The target is a peroxiredoxin from a Nitrospinota bacterium.

Target sequence: MSNGPTSGAQFVIFAHSGDYDRLYQVATLAVSASANGDDVRVILFFEALRRFADDDLDDTRLPASYGEEGSRIEARMKKARAHSVSDLIDTARQTGKLKLYACAAQVKFLDLSEEDLEGIVDEVISLPNFLKQTSGARTKLFI

Starting nanobody binder (both chains numbered sequentially): DVQLVESGGGLVQPGGSLRLSCAASESISSFRRMAWYRQGPGEQRELVAVIVSSGVTFYADSVKGRFTISRDNAKNMVYLLMSNLRPEDTAVYYCNRLRNGPWGQGTQVTVSS

Here is the predicted structure of the unmutated complex.
């Protein structure tokens, strides 16, 4: 069960994809849930962790399956002045309701160190411990 | 790729101060993380300080209280103010976003006892 100060249930995202469309969804869900007062926890795996560690969240590389439509989507997002993934994550952080985690095993798989993640994530945690801390979450999403 | 050029190193006596500068070839305002690293004689390169876009800072234990990292996004500059320097601070200092490079030439800091 969430131990947040006075509001909201836990809202948990397991993020593994490095594709921009999925990262955009992670970011918009984090903003929306944190604005609603939820205790938002995002744990990063594989390519999602890589994108955060490499600080390249705003590379709008969409999956190859988009083909040439991907470039048109990017252009429309720019014309609409859509917020970037990094801006959305920063907005969610500013609420004080977002906590970012790196899965400890994935840190090893990607040959990262805690120094590489300083200033990027709030905590490196084992998956069993993360699941224990979030066992009562109202929302759990895999993206 | 962004190019990062370090400057401001030199020879200083123990207890002295230096201010290192890191000039970027393009805007750093979108970079969440900027950092200083150093590599001493015969040592591996190590993280010294980090500053994130919000202004929050992190320091290696060996430099806490003596070094201050700052950034000026408008000027595309990152700084490291080093105070109370010790012989063990002797190293080539590098700025970078990420540990895995690319790395510039760095700037030599020598603290002679």
């Amino acid at each position: 069960m969430s131990n947040g100060p006075t509001s909201g249930a836990q809202f948990v995202i397991f993020a593994h994809s490095g594709d921009y469309d999925r990262l955009y969804q992670v970011a918009t869900l984090a903003v929306s849930a944190s604005a609603n007062g939820d205790d938002v926890r995002v744990i990063l795996f594989f390519e999602a962790l890589r994108r955060f560690a490499d600080d390249d969240l705003d590379d709008t590389r969409l999956p190859a399956s988009y083909g040439e439509e991907g470039s048109r989507i990017e252009a429309r997002m720019k014309k609409a002045r859509a917020h970037s993934v990094s801006d959305l994550i920063d907005t969610a952080r500013q609420t004080g309701k977002l906590k970012l985690y790196a899965c400890a095993a994935q840190v090893k798989f990607l040959d990262l160190s805690e120094e590489d993640l300083e200033g990027i994530v709030d905590e490196v945690i084992s998956l069993p411990n993360f699941l224990k801390q979030t066992s009562g979450a109202r929302t759990k999403l895999f993206i | 790729d962004v190019q990062l050029v370090e400057s401001g190193g030199g020879l200083v006596q123990p207890g002295g101060s230096l201010r290192l500068s890191c000039a970027a070839s393009e805007s750093i305002s979108s970079f969440r993380r900027m950092a200083w690293y150093r590599q001493g004689p015969g040592e591996q390169r190590e993280l010294v300080a980090v500053i994130v876009s919000s202004g929050v800072t992190f320091y290696a234990d060996s430099v806490k209280g003596r070094f201050t990292i700052s950034r000026d996004n408008a000027k595309n500059m990152v700084y490291l103010l080093m105070s109370n320097l010790r012989p063990e601070d002797t190293a080539v200092y590098y700025c970078n976003r990420l540990r895995n490079g690319p790395w510039g030439q760095g700037t030599q800091v020598t603290v002679s006892s």

All structures and binding effects described here are computational predictions, not measurements.

## Variant 1: L98Y

Leu98, in the binder's CDR3, rests against target Asp54. With tyrosine here, predicted affinity falls. The complex cannot be modelled reliably, but the ring may be too bulky for this spot. The starting sequence remains the working design.

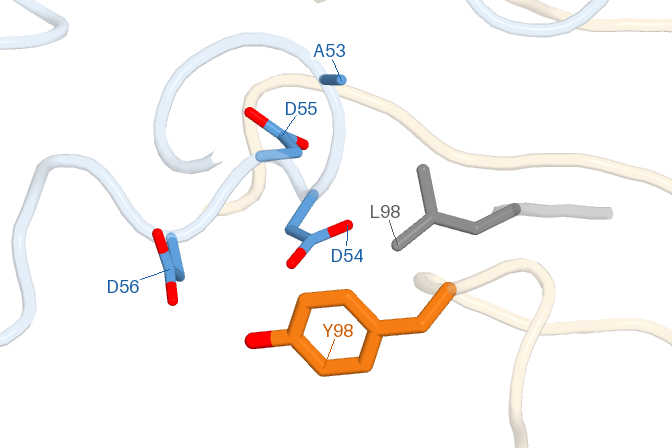
L98Y near target Asp54 and Asp55, with the old side chain gray, the new one orange and target residues blue. In every panel, a dashed line is a polar contact in that particular model; a bond that most other predictions lack is treated as absent in the text.

## Variant 2: S53G, F58L, R99K

In the binder, Ser53 has no consistent partner, Phe58 lies against target Glu118 and Gly119, and Arg99 meets target Asp116. The variant underperforms in silico and is dropped. Its placement is uncertain, and no single substitution can be blamed.

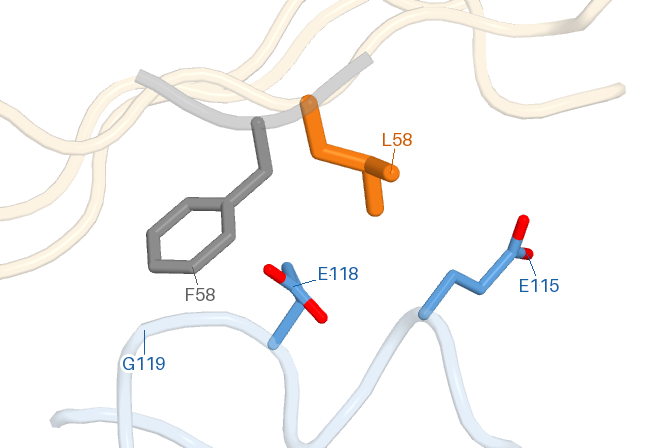
F58L beside target Glu115, Glu118 and Gly119.

## Variant 3: V50I, S54I

Both positions are in CDR2, where Val50 only grazes target Glu118 and Ser54 has no stable contact. Predicted affinity rises, and the pair enters the working design.

Ile50 now sits against Glu118, and Ile54 against target Asp90, Arg93 and Gln94 on a helix. Binder Ser53 gains a hydrogen bond to Asp90, while binder Arg32 trades contacts with target Arg93 and Gly119 for packing against target Asp55 and Ser86. The larger aliphatic groups probably fill gaps, since even polar side chains have carbon stems to lean on.

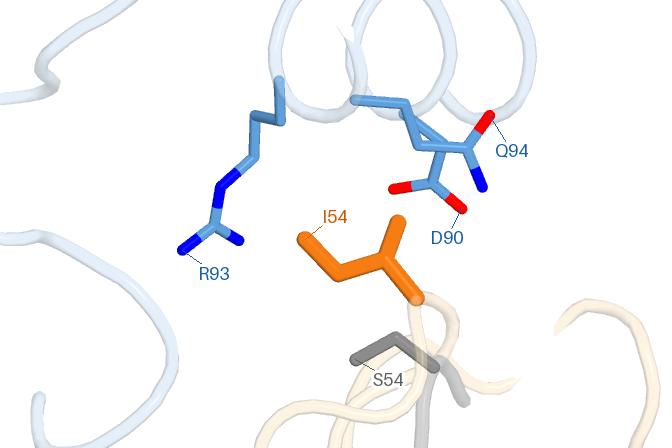
S54I with target Asp90, Arg93 and Gln94.

## Variant 4: F31N

Phe31 in CDR1 makes only glancing contact with target Asp55. Asparagine brings a large predicted loss and is rejected. No dependable pose emerges, and so faint a contact does not explain the drop. The ring may instead support the binder's own loop.

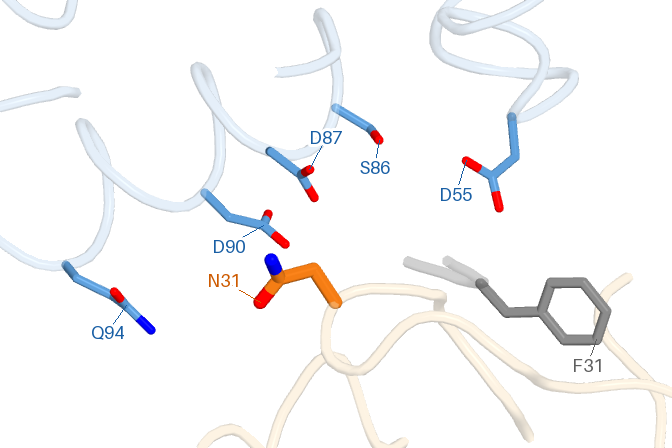
F31N, overlaid on the earlier design's pose, near target Asp55, Ser86 and Asp90.

## Variant 5: L98Y, R99S

In the working design's CDR3, Leu98 touches target Asp54 and Arg99 forms a salt bridge with target Asp116. The variant underperforms badly in silico and is discarded, with no clear binding arrangement. Serine cannot replace the charge pair, but Tyr98 was already unfavorable alone, so the serine's share is unknown.

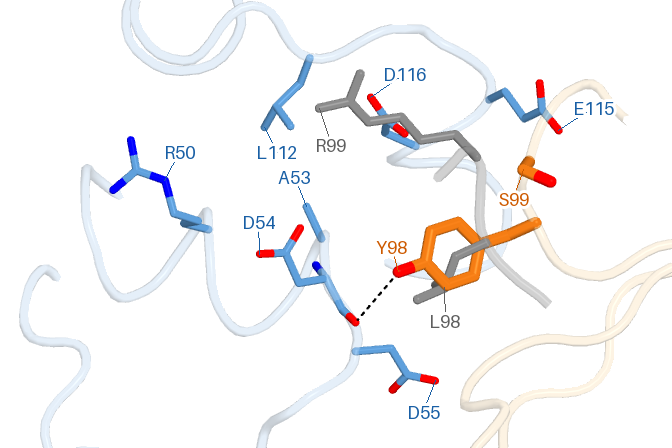
L98Y and R99S near target Asp54, Asp55 and Asp116.

## Variant 6: R33H, I54T

Arg33 in CDR1 hydrogen-bonds to the backbone of target Glu115 and Glu118 and contacts target Ile120. Ile54 in CDR2 covers target Asp90, Arg93 and Gln94. Predicted affinity falls sharply, so both residues stay as they are.

The model gives no trustworthy complex. Histidine lacks arginine's reach and threonine offers less nonpolar surface than isoleucine, so either could be responsible.

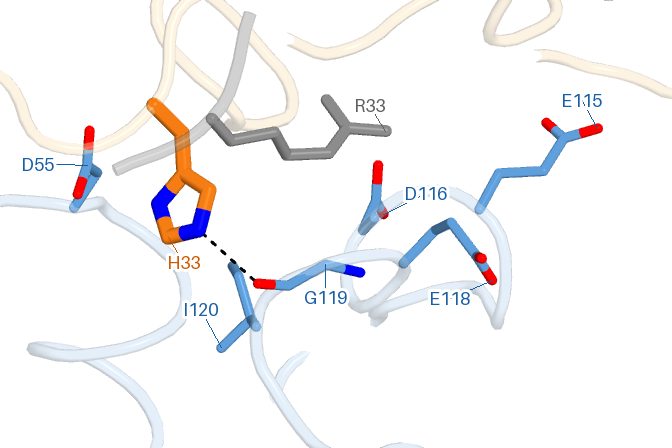
R33H beside target Glu115, Glu118 and Ile120.

## Variant 7: S30F

Ser30 in CDR1 just brushes target Asp55. Phenylalanine is predicted to be deleterious and is not kept. The pose is unresolved, and the contacts offer no explanation for the loss at this peripheral position.

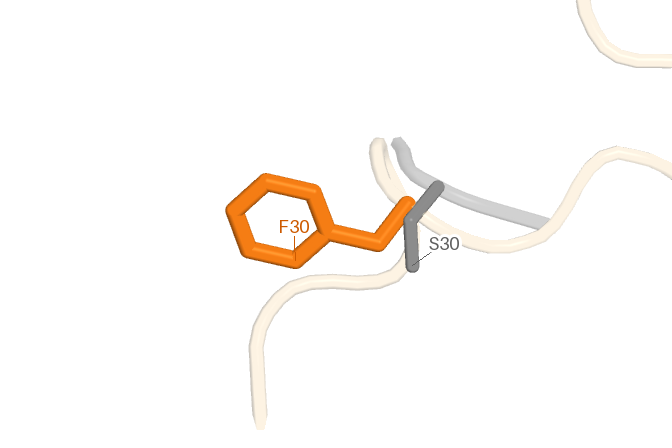
S30F, with no target residue close enough to be drawn.

## Variant 8: V52Q, I54Y

Within CDR2, Val52 sits against target Gly119, and Ile54 against target Asp90, Arg93 and Gln94. The result is a large predicted loss, leaving the working design unchanged. No reliable placement is found. Both replacements are larger and might crowd a close fit, though their effects cannot be separated.

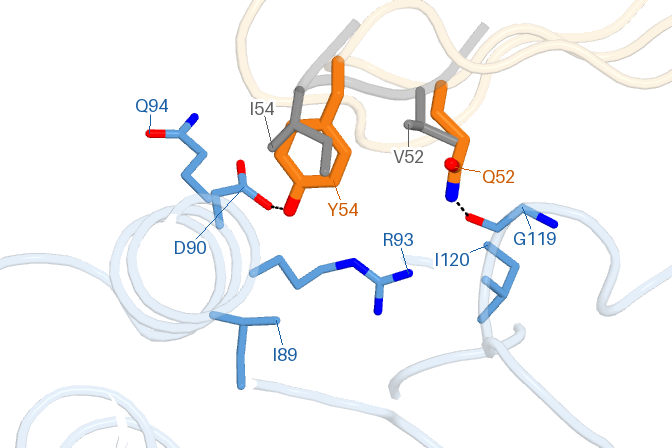
I54Y and V52Q near target Asp90, Arg93, Gln94 and Gly119.

## Variant 9: F31Y, R32L, V56E

In CDR1, Phe31 skims target Asp55. Arg32 hydrogen-bonds to Asp55 through its backbone, touches Asp55 and target Ser86, and forms a salt bridge with target Asp90, but lies near the target's positive Arg93. Val56 in CDR2 has no lasting contact. The variant outperforms the working design in silico and replaces it.

Leu32 keeps the backbone bond and nestles against target Asp55, Leu57 and Ile120. Tyr31 still only skims Asp55, and Glu56 lightly touches Arg93. Relief of charge repulsion near Arg93 may outweigh the lost salt bridge, but the credit belongs to the three substitutions together.

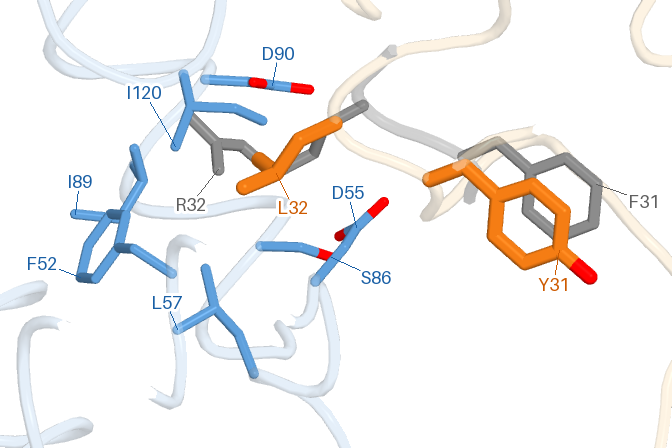
R32L and F31Y near target Asp55, Leu57, Asp90 and Ile120.

## Variant 10: V52T

Val52 in CDR2 lies against target Gly119. Threonine gives a predicted gain and is carried forward. It preserves that contact, and binder Glu56 now forms a salt bridge with target Arg93. Threonine is shaped much like valine, so it plausibly keeps the fit while its hydroxyl suits the polar surroundings.

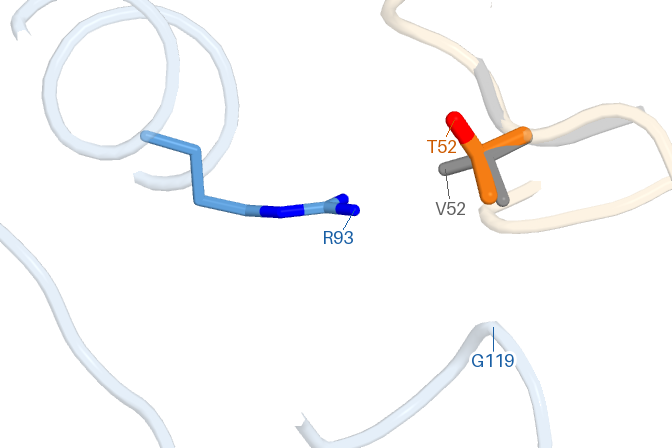
V52T with target Arg93 and Gly119.

## Variant 11: S53L

Ser53 in CDR2 hydrogen-bonds to target Asp90. With leucine, predicted affinity falls steeply, and serine is retained. The variant has no well-defined pose. Leucine probably costs twice, removing a hydrogen-bond donor and pushing nonpolar bulk toward a carboxylate.

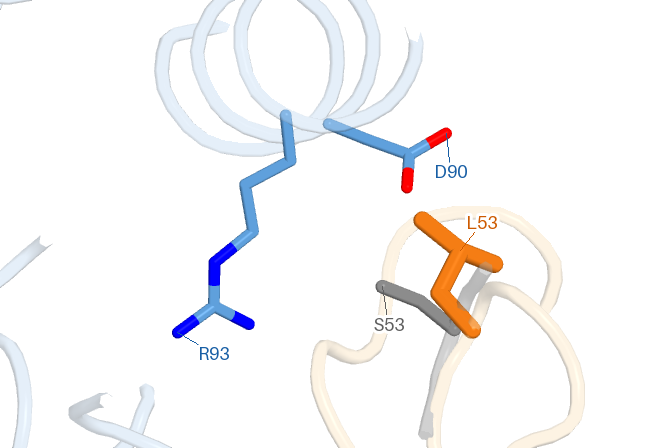
S53L beside target Asp90 and Arg93.

## Variant 12: I54S

This substitution restores the starting residue in CDR2, where Ile54 rests on target Asp90, Arg93 and Gln94. It is predicted to be strongly deleterious and is set aside.

Serine makes only faint contact with Asp90 and Gln94, and the salt bridge from binder Glu56 to Arg93 disappears. Because it stands alone, this substitution shows that Ile54 matters in the model, probably by covering the helix and steadying the neighboring charge pair.

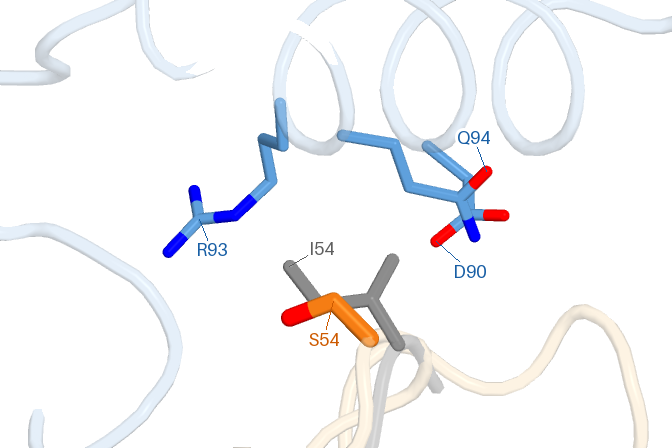
I54S with target Asp90, Arg93 and Gln94.

## Variant 13: Y31F

Tyr31 in CDR1 has only marginal contact with target Asp55. Returning to phenylalanine is predicted to be neutral, and the working design keeps tyrosine. The marginal contact persists, with some reshuffling at binder Arg97 and Arg99. Given the loss with asparagine, the ring appears to matter and the hydroxyl does not.

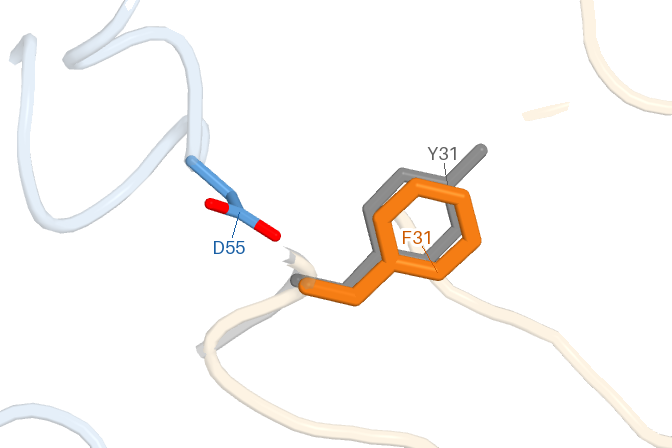
Y31F near target Asp55.

## Variant 14: L32A

Leu32 in CDR1 contacts target Phe52, Asp55, Leu57 and Ile120, and its backbone hydrogen-bonds to Asp55. Alanine is predicted to be beneficial and joins the working design.

Of those contacts, only the backbone bond survives. Binder Arg99 also loses a salt bridge with target Glu115, and binder Glu56 comes near the like-charged target Asp122. These changes do not explain the gain, though a small side chain may let the loop settle with less strain.

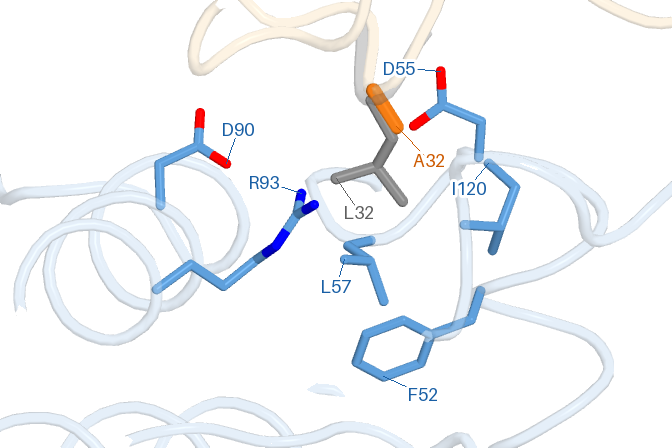
L32A among target Phe52, Asp55, Leu57 and Ile120.

## Variant 15: L98P

Leu98 in CDR3 now leans on target Asp54 and Asp55. Predicted affinity rises with proline, which is adopted.

Pro98 has no persistent target contact, and binder Arg97 loses its packing against Asp55. However, binder Arg99 gains a hydrogen bond to the backbone of target Ala53, and binder Ala32 and Arg33 gain contacts with target Asp55 and Gly119, respectively. Compact, rigid proline may hold CDR3 in a useful shape, which would fit the earlier loss with bulky tyrosine.

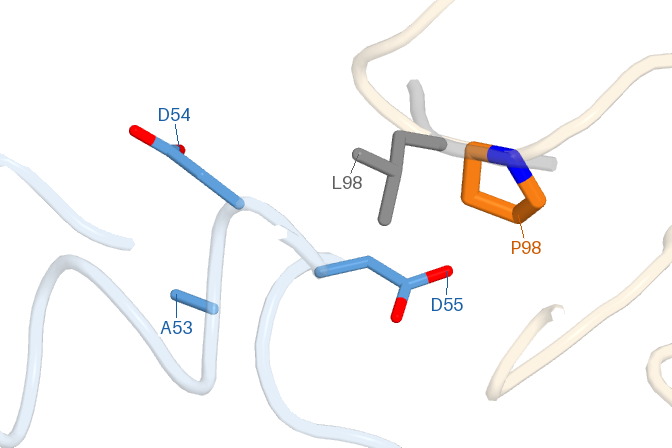
L98P near target Ala53, Asp54 and Asp55.

## Variant 16: S30H, A32H, F58K

In CDR1, Ser30 grazes target Asp55 and Ser86, while Ala32 touches Asp55 and bonds to it through its backbone. Phe58 in CDR2 covers target Glu118 and Gly119. The variant underperforms by a wide margin in silico and is not adopted.

His30 remains peripheral. His32 keeps the backbone bond and adds hydrogen bonds to target Arg93 and the Gly119 backbone, while Lys58 forms a salt bridge with Glu118. However, the aromatic packing is gone, as is the salt bridge from binder Glu56 to Arg93. The new polar contacts may not repay those losses, although no substitution is tested alone.

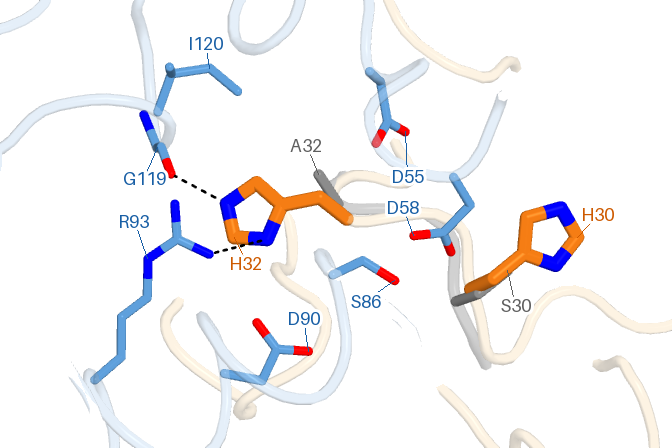
A32H and S30H near target Asp55, Ser86, Arg93 and Gly119.

## The resulting design

The best design overall is variant 15, which carries F31Y, R32A, V50I, V52T, S54I, V56E and L98P. Its interface is modelled with confidence, and it far outperforms the starting nanobody in silico.

Final sequence: DVQLVESGGGLVQPGGSLRLSCAASESISSYARMAWYRQGPGEQRELVAIITSIGETFYADSVKGRFTISRDNAKNMVYLLMSNLRPEDTAVYYCNRPRNGPWGQGTQVTVSS

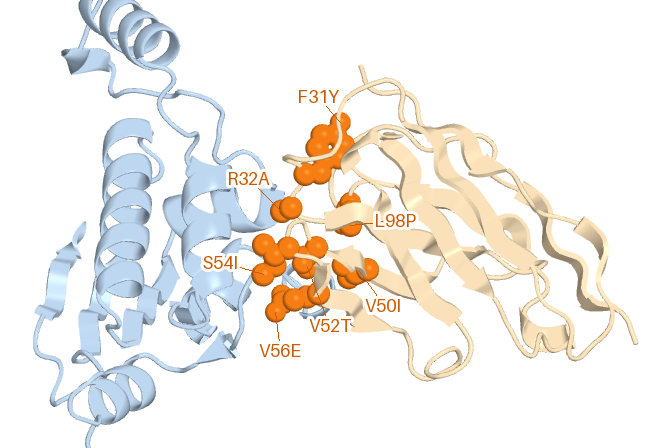
The whole final complex, with the target pale blue, the binder pale orange and side chains that differ from the start as orange spheres.

The predictions favor a binder that meets three parts of this largely acidic surface. At the target helix bearing Asp90, Arg93 and Gln94, they favor a small hydrogen-bond donor at binder position 53, isoleucine at 54 and an acid at 56 to pair with Arg93. Single substitutions support Ser53 and Ile54, whereas Glu56 is never tested alone.

Along target residues 115 to 120, binder Arg33 bonds to the backbone, while Leu47, Ile50, Thr52 and Phe58 supply close packing. Only the preference for threonine at 52 is isolated here. Around target Ala53 to Asp55, the modelled interface uses binder Arg97 and Arg99 for salt bridges, with Arg99 also reaching target Asp116, and adds hydrogen bonds from Asn100 and the backbone of Ala32.

To support these contacts, the predictions favor an aromatic ring at binder position 31, a small residue at 32 and proline at 98. They disfavor bulky residues at 30, 53 and 98, asparagine at 31 and serine at 54. They also warn against judging a design by how many contacts a side chain makes, since Ala32 and Pro98 each give up contacts while predicted affinity rises.